# A nanobody against an IrrE N-terminal-like domain protein

The target is an IrrE N-terminal-like domain-containing protein from Acidimicrobiales, or possibly one domain of it: MIDRQRSEVYAAELAAFDGTDLEVVRPLGDVVTLIHTVVAGEWWPGPTVTAVAMRADARSSCARTVPGGVEVRLATPQATWATAAHELAHALAGVDAGHDALYRRAMLDVVEVVTNTATGARRGLLHVEQLAGAYRAAGLDVADRTWPRPDAGGPIAL

The starting binder is a 123-residue nanobody: EVQLLESGGGEVQPGGSLRLSCAASGFTFSKTSFSWYRQAPGKQREWVSTIIYNGTTVYAESVKGRFTISRDNAKNTLYLQMSSLRAEDTAVYYCAKDNLNPGSSDYDTKTYWGQGTLVTVKP

In silico complex, binder last:
């Protein structure tokens, strides 16, 4: 059951983001910067987050609870905006929640903010629409928010 | 034109210290985040540390407690203070700016790199 939802969620994310800027592999420091910029922004309603590098040979990224917040560990081959969004969504929904409906709500909101932060423009809703469509096509429901909607003070700066 | 120029590399004994500098121009320095990377011979470029425009610093585990990233917005200069140096720290060190700076209407997400400065820690 848990592995099935995880696989379906990853497939939906790939379907939504493949071929987009969200899946371009970037220098790891750019993704570290992006994560910290989102967390320092006005919208972020989640815990303190610190982003670090996984070991050089690691192939997967993760989020884990640490004293004082959440640590996001990034694998270099996965250093993408999509990975930043995925791990921040775990931080927001709760690291132990897996990929359930609350995670999926968090991911939709975080994708919007990550994209807007990374591009300096309001481009995130295109990705949100694609991911929401992919979730619907997979029969994956999305929970109601327990945090403010992203547009209520997003990090689009001058 | 974006320009990044590293300096301060050299030879040092184990346990020694060096301070690297990265002089920057062609963009609004104070609204920009920066990273240091290093590349040892035969290895992939490795992230070392990041400083966010708001002053927040983050370090790779291998350098935490030994290296300090800092910035001087008045001088448009990024620094890496390295102490307790080890043979494993031998590498060409690069500074990089990101393109998350919202002062540009350009959505180009290209990372800009300096040419590097060599640090050699002698056995």
């Amino acid at each position: 059951m848990i592995d099935r939802q995880r696989s379906e969620v990853y497939a939906a994310e790939l379907a939504a983001f493949d071929g987009t800027d969200l899946e371009v592999v970037r220098p790891l420091g750019d993704v570290v910067t992006l994560i910290h910029t989102v967390v320092a922004g006005e919208w972020w309603p989640g815990p303190t987050v610190t982003a670090v590098a996984m070991r050089a040979d690691a192939r997967s990224s993760c989020a884990r609870t640490v004293p004082g917040g959440v640590e996001v560990r990034l694998a270099t081959p996965q250093a993408t905006w999509a990975t930043a969004a995925h791990e921040l969504a775990h931080a927001l929904a709760g690291v132990d929640a897996g990929h359930d409906a609350l995670y999926r709500r968090a991911m939709l909101d975080v994708v919007e903010v990550v994209t807007n932060t990374a591009t300096g423009a309001r481009r995130g809703l295109l990705h949100v629409e694609q991911l929401a469509g992919a979730y619907r096509a997979a029969g994956l429901d999305v929970a109601d928010r327990t945090w403010p909607r992203p547009d209520a003070g997003g990090p689009i700066a001058l | 034109e974006v320009q990044l120029l590293e300096s301060g590399g050299g030879e040092v004994q184990p346990g020694g210290s060096l301070r690297l500098s990265c002089a920057a121009s062609g963009f609004t320095f104070s609204k920009t985040s920066f990273s240091w990377y290093r590349q040892a011979p035969g290895k992939q470029r490795e992230w070392v540390s990041t400083i966010i425009y708001n002053g927040t610093t983050v370090y790779a585990e291998s350098v935490k407690g030994r290296f300090t990233i800092s910035r001087d917005n008045a001088k448009n200069t990024l620094y890496l203070q390295m102490s307790s140096l080890r043979a494993e720290d031998t590498a060409v060190y690069y500074c990089a700016k990101d393109n998350l700076n919202p002062g540009s209407s350009d959505y180009d997400t290209k990372t800009y790199w300096g040419q590097g400065t060599l640090v050699t820690v002698k056995p």

The site centres on a target helix running from L28 to T37, with R26 and P27 just before it and W81 and A118 nearby. The nanobody meets it with its framework and its three binding loops, CDR1 to CDR3. Numbering is sequential along each chain and follows no antibody scheme. All structures and binding outcomes here are computed, not measured. Each variant is made from the best design so far, called the baseline.

## The central helix and its flanks

Is there any binding benefit from T50->S/L100->W, where binder T50 rests on target V32 and binder L100 on target A118?

None. The pair is a predicted liability and is dropped. Both new side chains only graze the target, and binder D98 loses its contact with target T33. Serine may be too small and tryptophan too bulky, though either alone could be responsible.

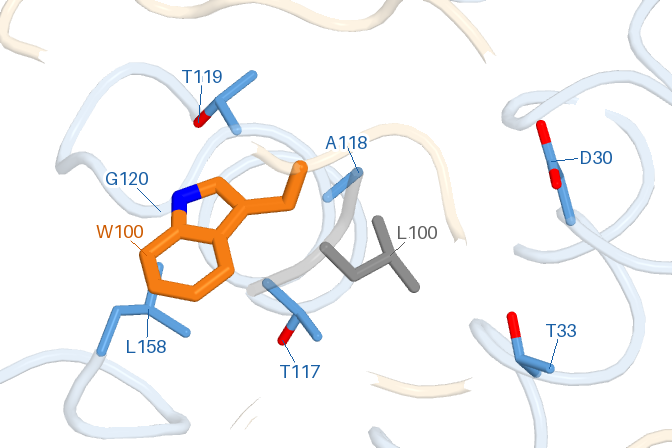
L100->W near target T33 and A118, with the old side chain gray, the new one orange and target residues blue. Each close-up shows one of several predicted models, with close polar atoms joined by dashes; the text goes by what most predictions agree on, which may be fewer bonds.

Binder Y59 brushes target V52, and binder D98 lies against target T33. If I introduce Y59->W/D98->S, does binding go down?

No, predicted binding goes up, and both edits enter the baseline. W59 has no steady contact, S98 only skims target D30 and T33, and binder S33 and Y53 loosen against the helix. The contacts do not explain the gain, but removing a negative charge near target D30 may relieve repulsion.

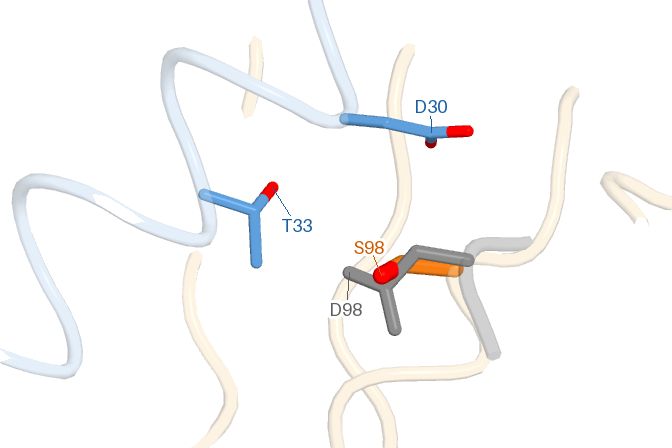
D98->S beside target D30 and T33.

How does predicted affinity change with T50->Y/T109->V, which replaces the threonines touching target V32 and W81, respectively?

It falls sharply, so the baseline stays. The variant cannot be placed on the target with confidence. A tyrosine may not fit where the small T50 meets the helix, although the loss of the hydroxyl at 109 could also matter.

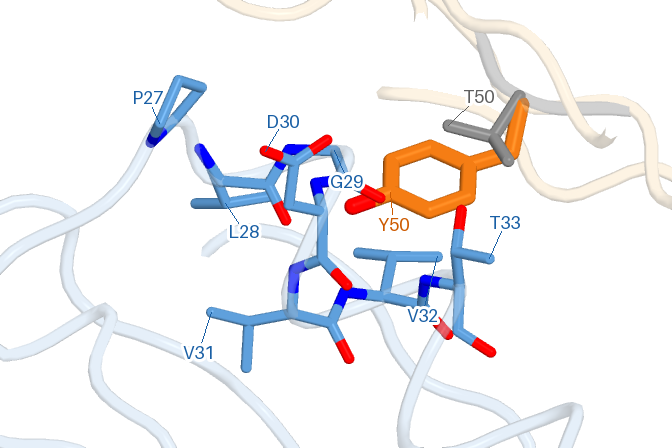
T50->Y near target G29, V32 and T33, with the variant laid onto the baseline's pose.

## CDR3 and CDR2 at opposite ends of the helix

Binder G103 has no steady contact, while binder T111 sits on target P27 and hydrogen-bonds to target D30. Is G103->D/T111->S likely to gain or lose affinity?

It is likely to lose a great deal, and no reliable pose emerges. Serine keeps the hydroxyl but lacks threonine's methyl group, which may help seat the side chain. Replacing glycine could also restrict the loop.

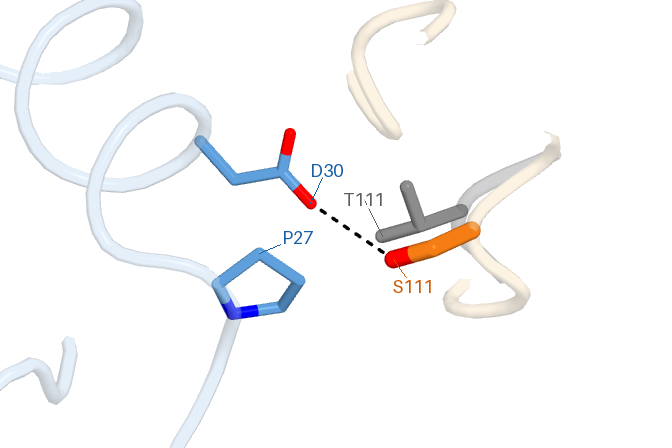
T111->S beside target P27 and D30.

Does binding benefit from V58->Y/T109->D, given that binder V58 touches target H36 and binder T109 touches target W81?

No, this is a large predicted liability. The binding arrangement becomes too uncertain to read contacts from. Plausibly the tyrosine crowds the helix, or the aspartate pays for shedding water beside a tryptophan ring.

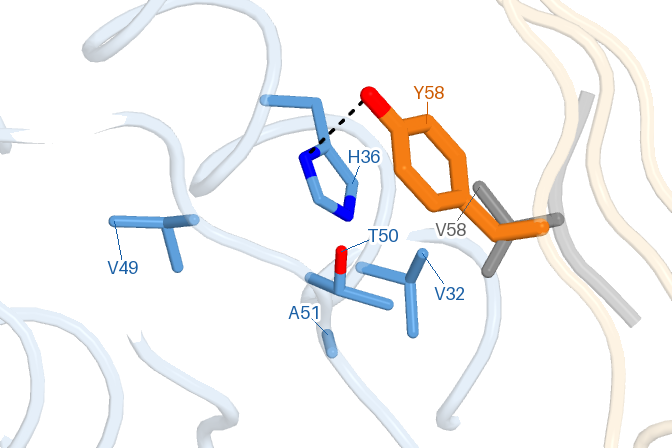
V58->Y near target V32 and H36.

Binder I52 lies across target T33 and H36, and binder Y53 grazes target T37. Does binding go down if I introduce I52->L/Y53->I?

Yes, it drops steeply in the prediction. L52 keeps the same partners, but I53 has no steady contact and binder T50 comes away from target V32. Different branching at 52 or loss of the ring at 53 may shift how CDR2 sits.

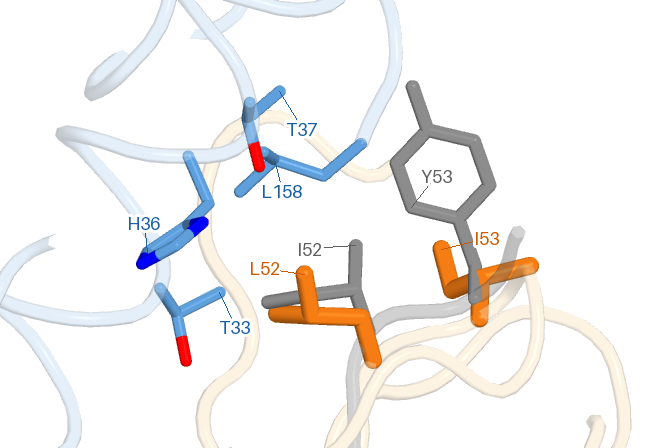
I52->L/Y53->I beside target T33, H36 and T37.

Binder S98 lightly touches target D30 and T33, while binder T111 engages target P27 and D30. What happens to predicted affinity with S98->E/T111->S?

It falls a long way, and the complex has no dependable pose. Glutamate brings a negative charge back near target D30, which may add to any cost of trimming T111.

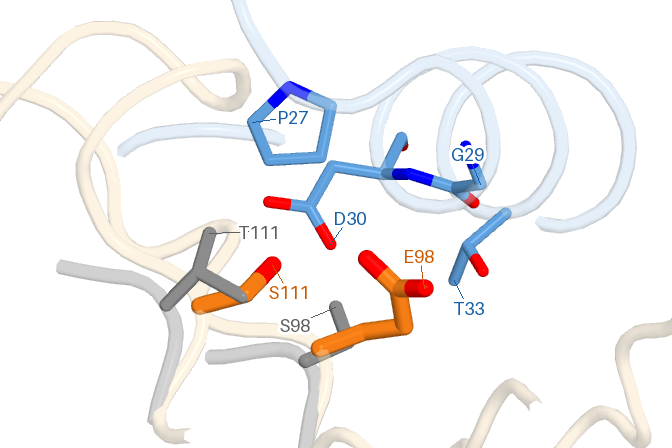
S98->E/T111->S near target P27, D30 and T33, with the variant laid onto the baseline's pose.

## The loops facing target T119, W81 and the helix

Should Y107->F/T109->S gain or lose affinity, when binder Y107 leans on target T119 and binder T109 on target W81?

Likely neither: predicted affinity holds, and the baseline is kept. F107 still meets target T119, while S109 leaves W81 and just reaches target R26. This suggests that neither the hydroxyl of Y107 nor the methyl of T109 is essential.

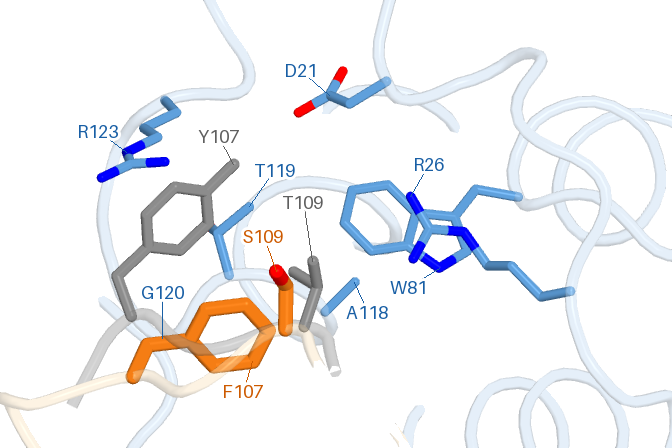
Y107->F/T109->S near target R26, W81 and T119.

Is anything gained from T109->E/T111->N, which replaces one threonine against target W81 and another against target P27 and D30?

No, modelled binding is weaker. Neither new residue makes a steady contact, so the hydrogen bond to D30 is gone. Longer, more polar side chains seem a poor substitute for this compact pair.

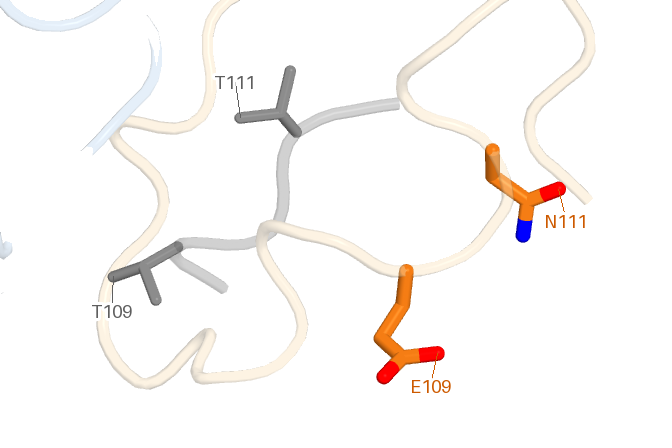
T109->E/T111->N, with the old binder laid onto the new pose and no target residue close enough to be drawn.

If I introduce G103->Y/T111->S, changing a glycine with no steady partner and the threonine on target P27 and D30, does binding go down?

Yes, the predicted drop is large, and no trustworthy pose is found. T111->S has now fared badly alongside different edits, which casts suspicion on it, though the loop may also need its glycine.

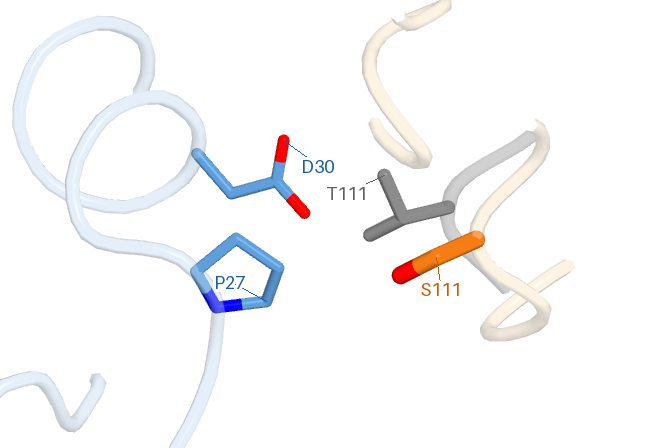
T111->S next to target P27 and D30.

Binder S33 skims target T33, and binder P102 rests on target T37. How does predicted affinity respond to S33->Y/P102->A?

It falls heavily, leaving the binder's placement uncertain. Tyrosine may be too large for the space beside the helix, and alanine may relax a turn that proline holds in shape.

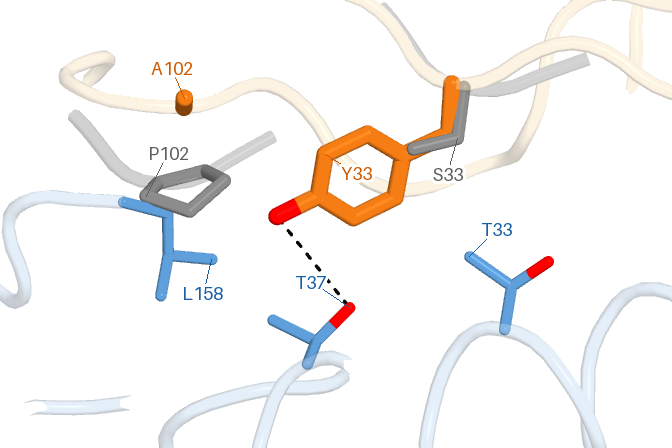
S33->Y/P102->A near target T33 and T37.

Binder D106 has no steady contact, and binder Y107 lies against target T119. Is D106->N/Y107->E likely to gain or lose affinity?

It is likely to gain, and this variant becomes the baseline. N106 lightly touches target T119 and G120, while E107 has no lasting partner, so added packing hardly explains the result. Moving the negative charge one position along may suit the surroundings, which include target R123, but no salt bridge is seen.

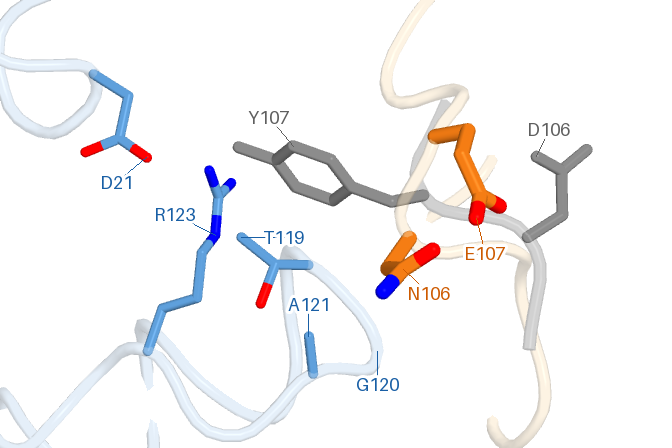
D106->N/Y107->E near target T119, G120 and R123.

Is there a benefit from S104->K/T111->S, where binder S104 brushes target T119 and G120, and binder T111 presses on target P27 and D30 and hydrogen-bonds to the latter?

None. It is a severe predicted liability. K104 finds no steady partner, and S111 makes only faint contact with P27 and D30, without the hydrogen bond. Threonine's branch may therefore be what holds its hydroxyl in place, although lysine could share the blame.

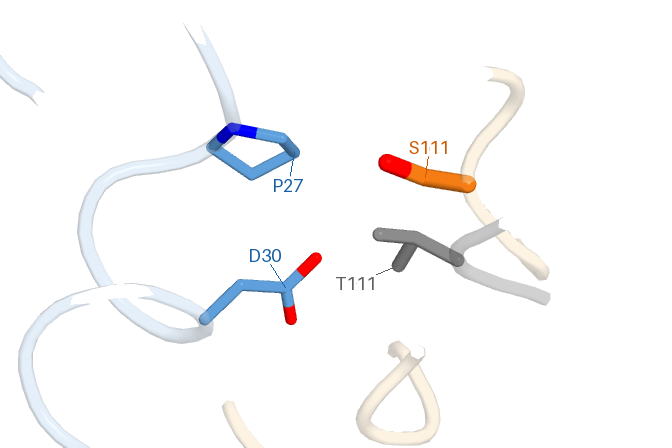
T111->S with target P27 and D30.

## The helix face from target D30 to T37

Binder S33 just reaches target T33, and binder P102 touches target T37. If I introduce S33->D/P102->H, does binding go down?

No, computed binding holds steady, and the baseline is unchanged. D33 settles against target T33, H102 keeps the contact with target T37, and binder W47 picks up target V52. Proline thus appears replaceable, at least in this pairing, and extra contacts need not improve a design.

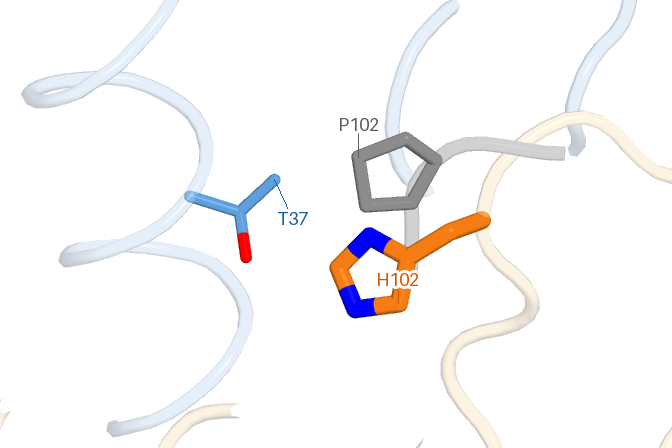
P102->H beside target T37.

What does V58->Y/S98->T do to predicted affinity, with binder V58 resting on target H36 and binder S98 now on target T33?

It lowers it greatly. Y58 touches target V32 and hydrogen-bonds to H36, which binder T56 also reaches, but binder T50 loses V32. T98 meets target D30 instead of T33. The new contacts may come at the cost of a better overall seating, consistent with the earlier poor result involving V58->Y.

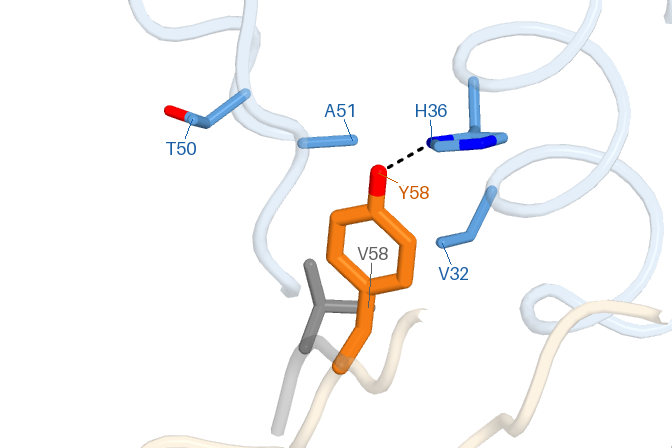
V58->Y beside target V32 and H36.

Is S98->N/T109->G likely to gain or lose affinity, as it replaces the serine on target T33 and the threonine on target W81?

It is likely to lose. N98 hydrogen-bonds to target T33, and binder N99 and L100 gain contacts with target D30 and T117, respectively. However, G109 has no steady contact, binder W47 loses target V32, and binder V58 loses target H36. One part of CDR3 seems to draw closer at the expense of packing elsewhere.

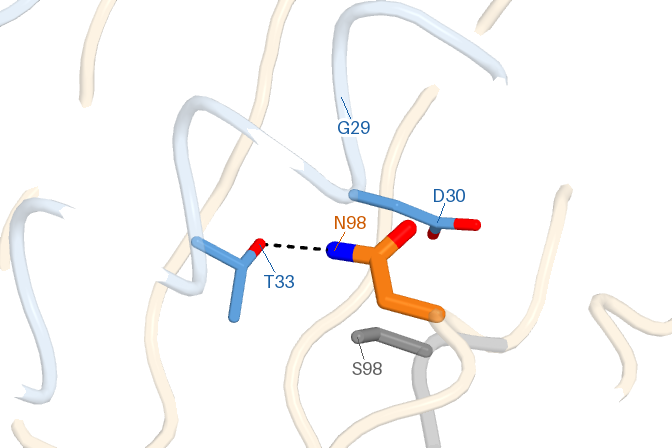
S98->N near target G29, D30 and T33.

Binder T56 grazes target H36, and binder S98 lies on target T33. Does T56->S/S98->T bring any binding benefit?

No, it is a predicted liability. S56 has no steady contact, and T98 again trades target T33 for D30. The added methyl at 98 may fit poorly against the helix, though its effect is not isolated.

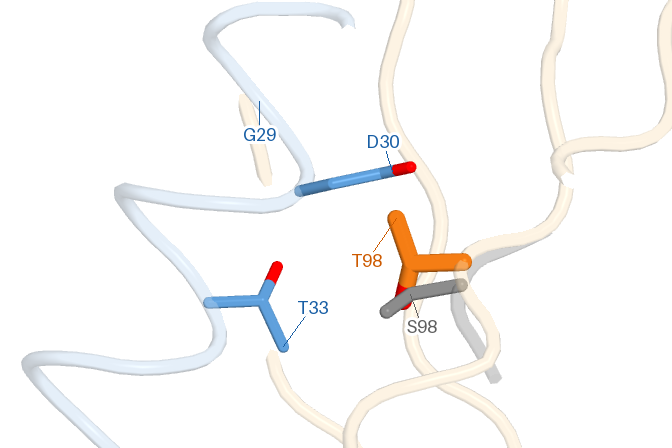
S98->T near target G29, D30 and T33.

## The whole interface

The best design carries Y59->W/D98->S/D106->N/Y107->E. Its interface is modelled with confidence, and its predicted binding is far better than that of the starting nanobody.

Its sequence is: EVQLLESGGGEVQPGGSLRLSCAASGFTFSKTSFSWYRQAPGKQREWVSTIIYNGTTVWAESVKGRFTISRDNAKNTLYLQMSSLRAEDTAVYYCAKSNLNPGSSNEDTKTYWGQGTLVTVKP

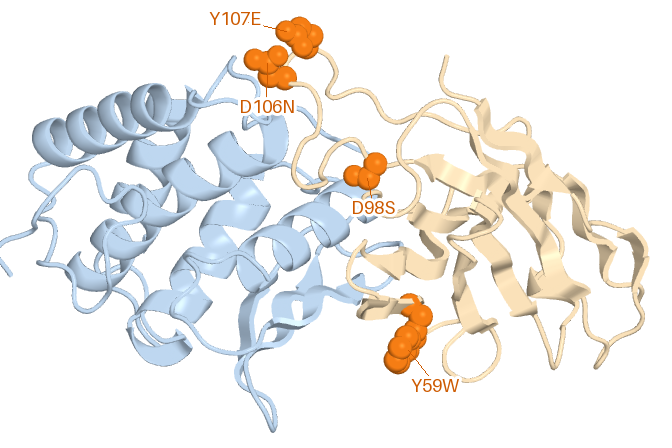
The final complex, with the target pale blue, the binder pale orange and the side chains that differ from the start as orange spheres.

What does this target want from a binder?

The predictions favor a close fit along the helix. Binder aromatics Y37, W47 and W113, none of them varied, cover the region from target P27 to V32, with Y37 hydrogen-bonding to the backbone of target G29. Compact, branched binder residues T50, I52 and V58 cover target V32, T33 and H36, while binder Y53 and P102 meet target T37.

In CDR3, they favor threonine at 111 for target P27 and D30, a small neutral serine at 98, and leucine at 100 against target T33, L34 and A118. Position 109 accepts threonine or serine. W59, N106 and E107 belong to favorable pairs, but their individual roles are unclear.

The predictions disfavor variants with tyrosine at binder positions 33, 50 or 58, an acidic or larger residue at 98, or serine or asparagine at 111. Because every edit is tested in a pair, these preferences are inferences, and the most consistently supported is to keep T111.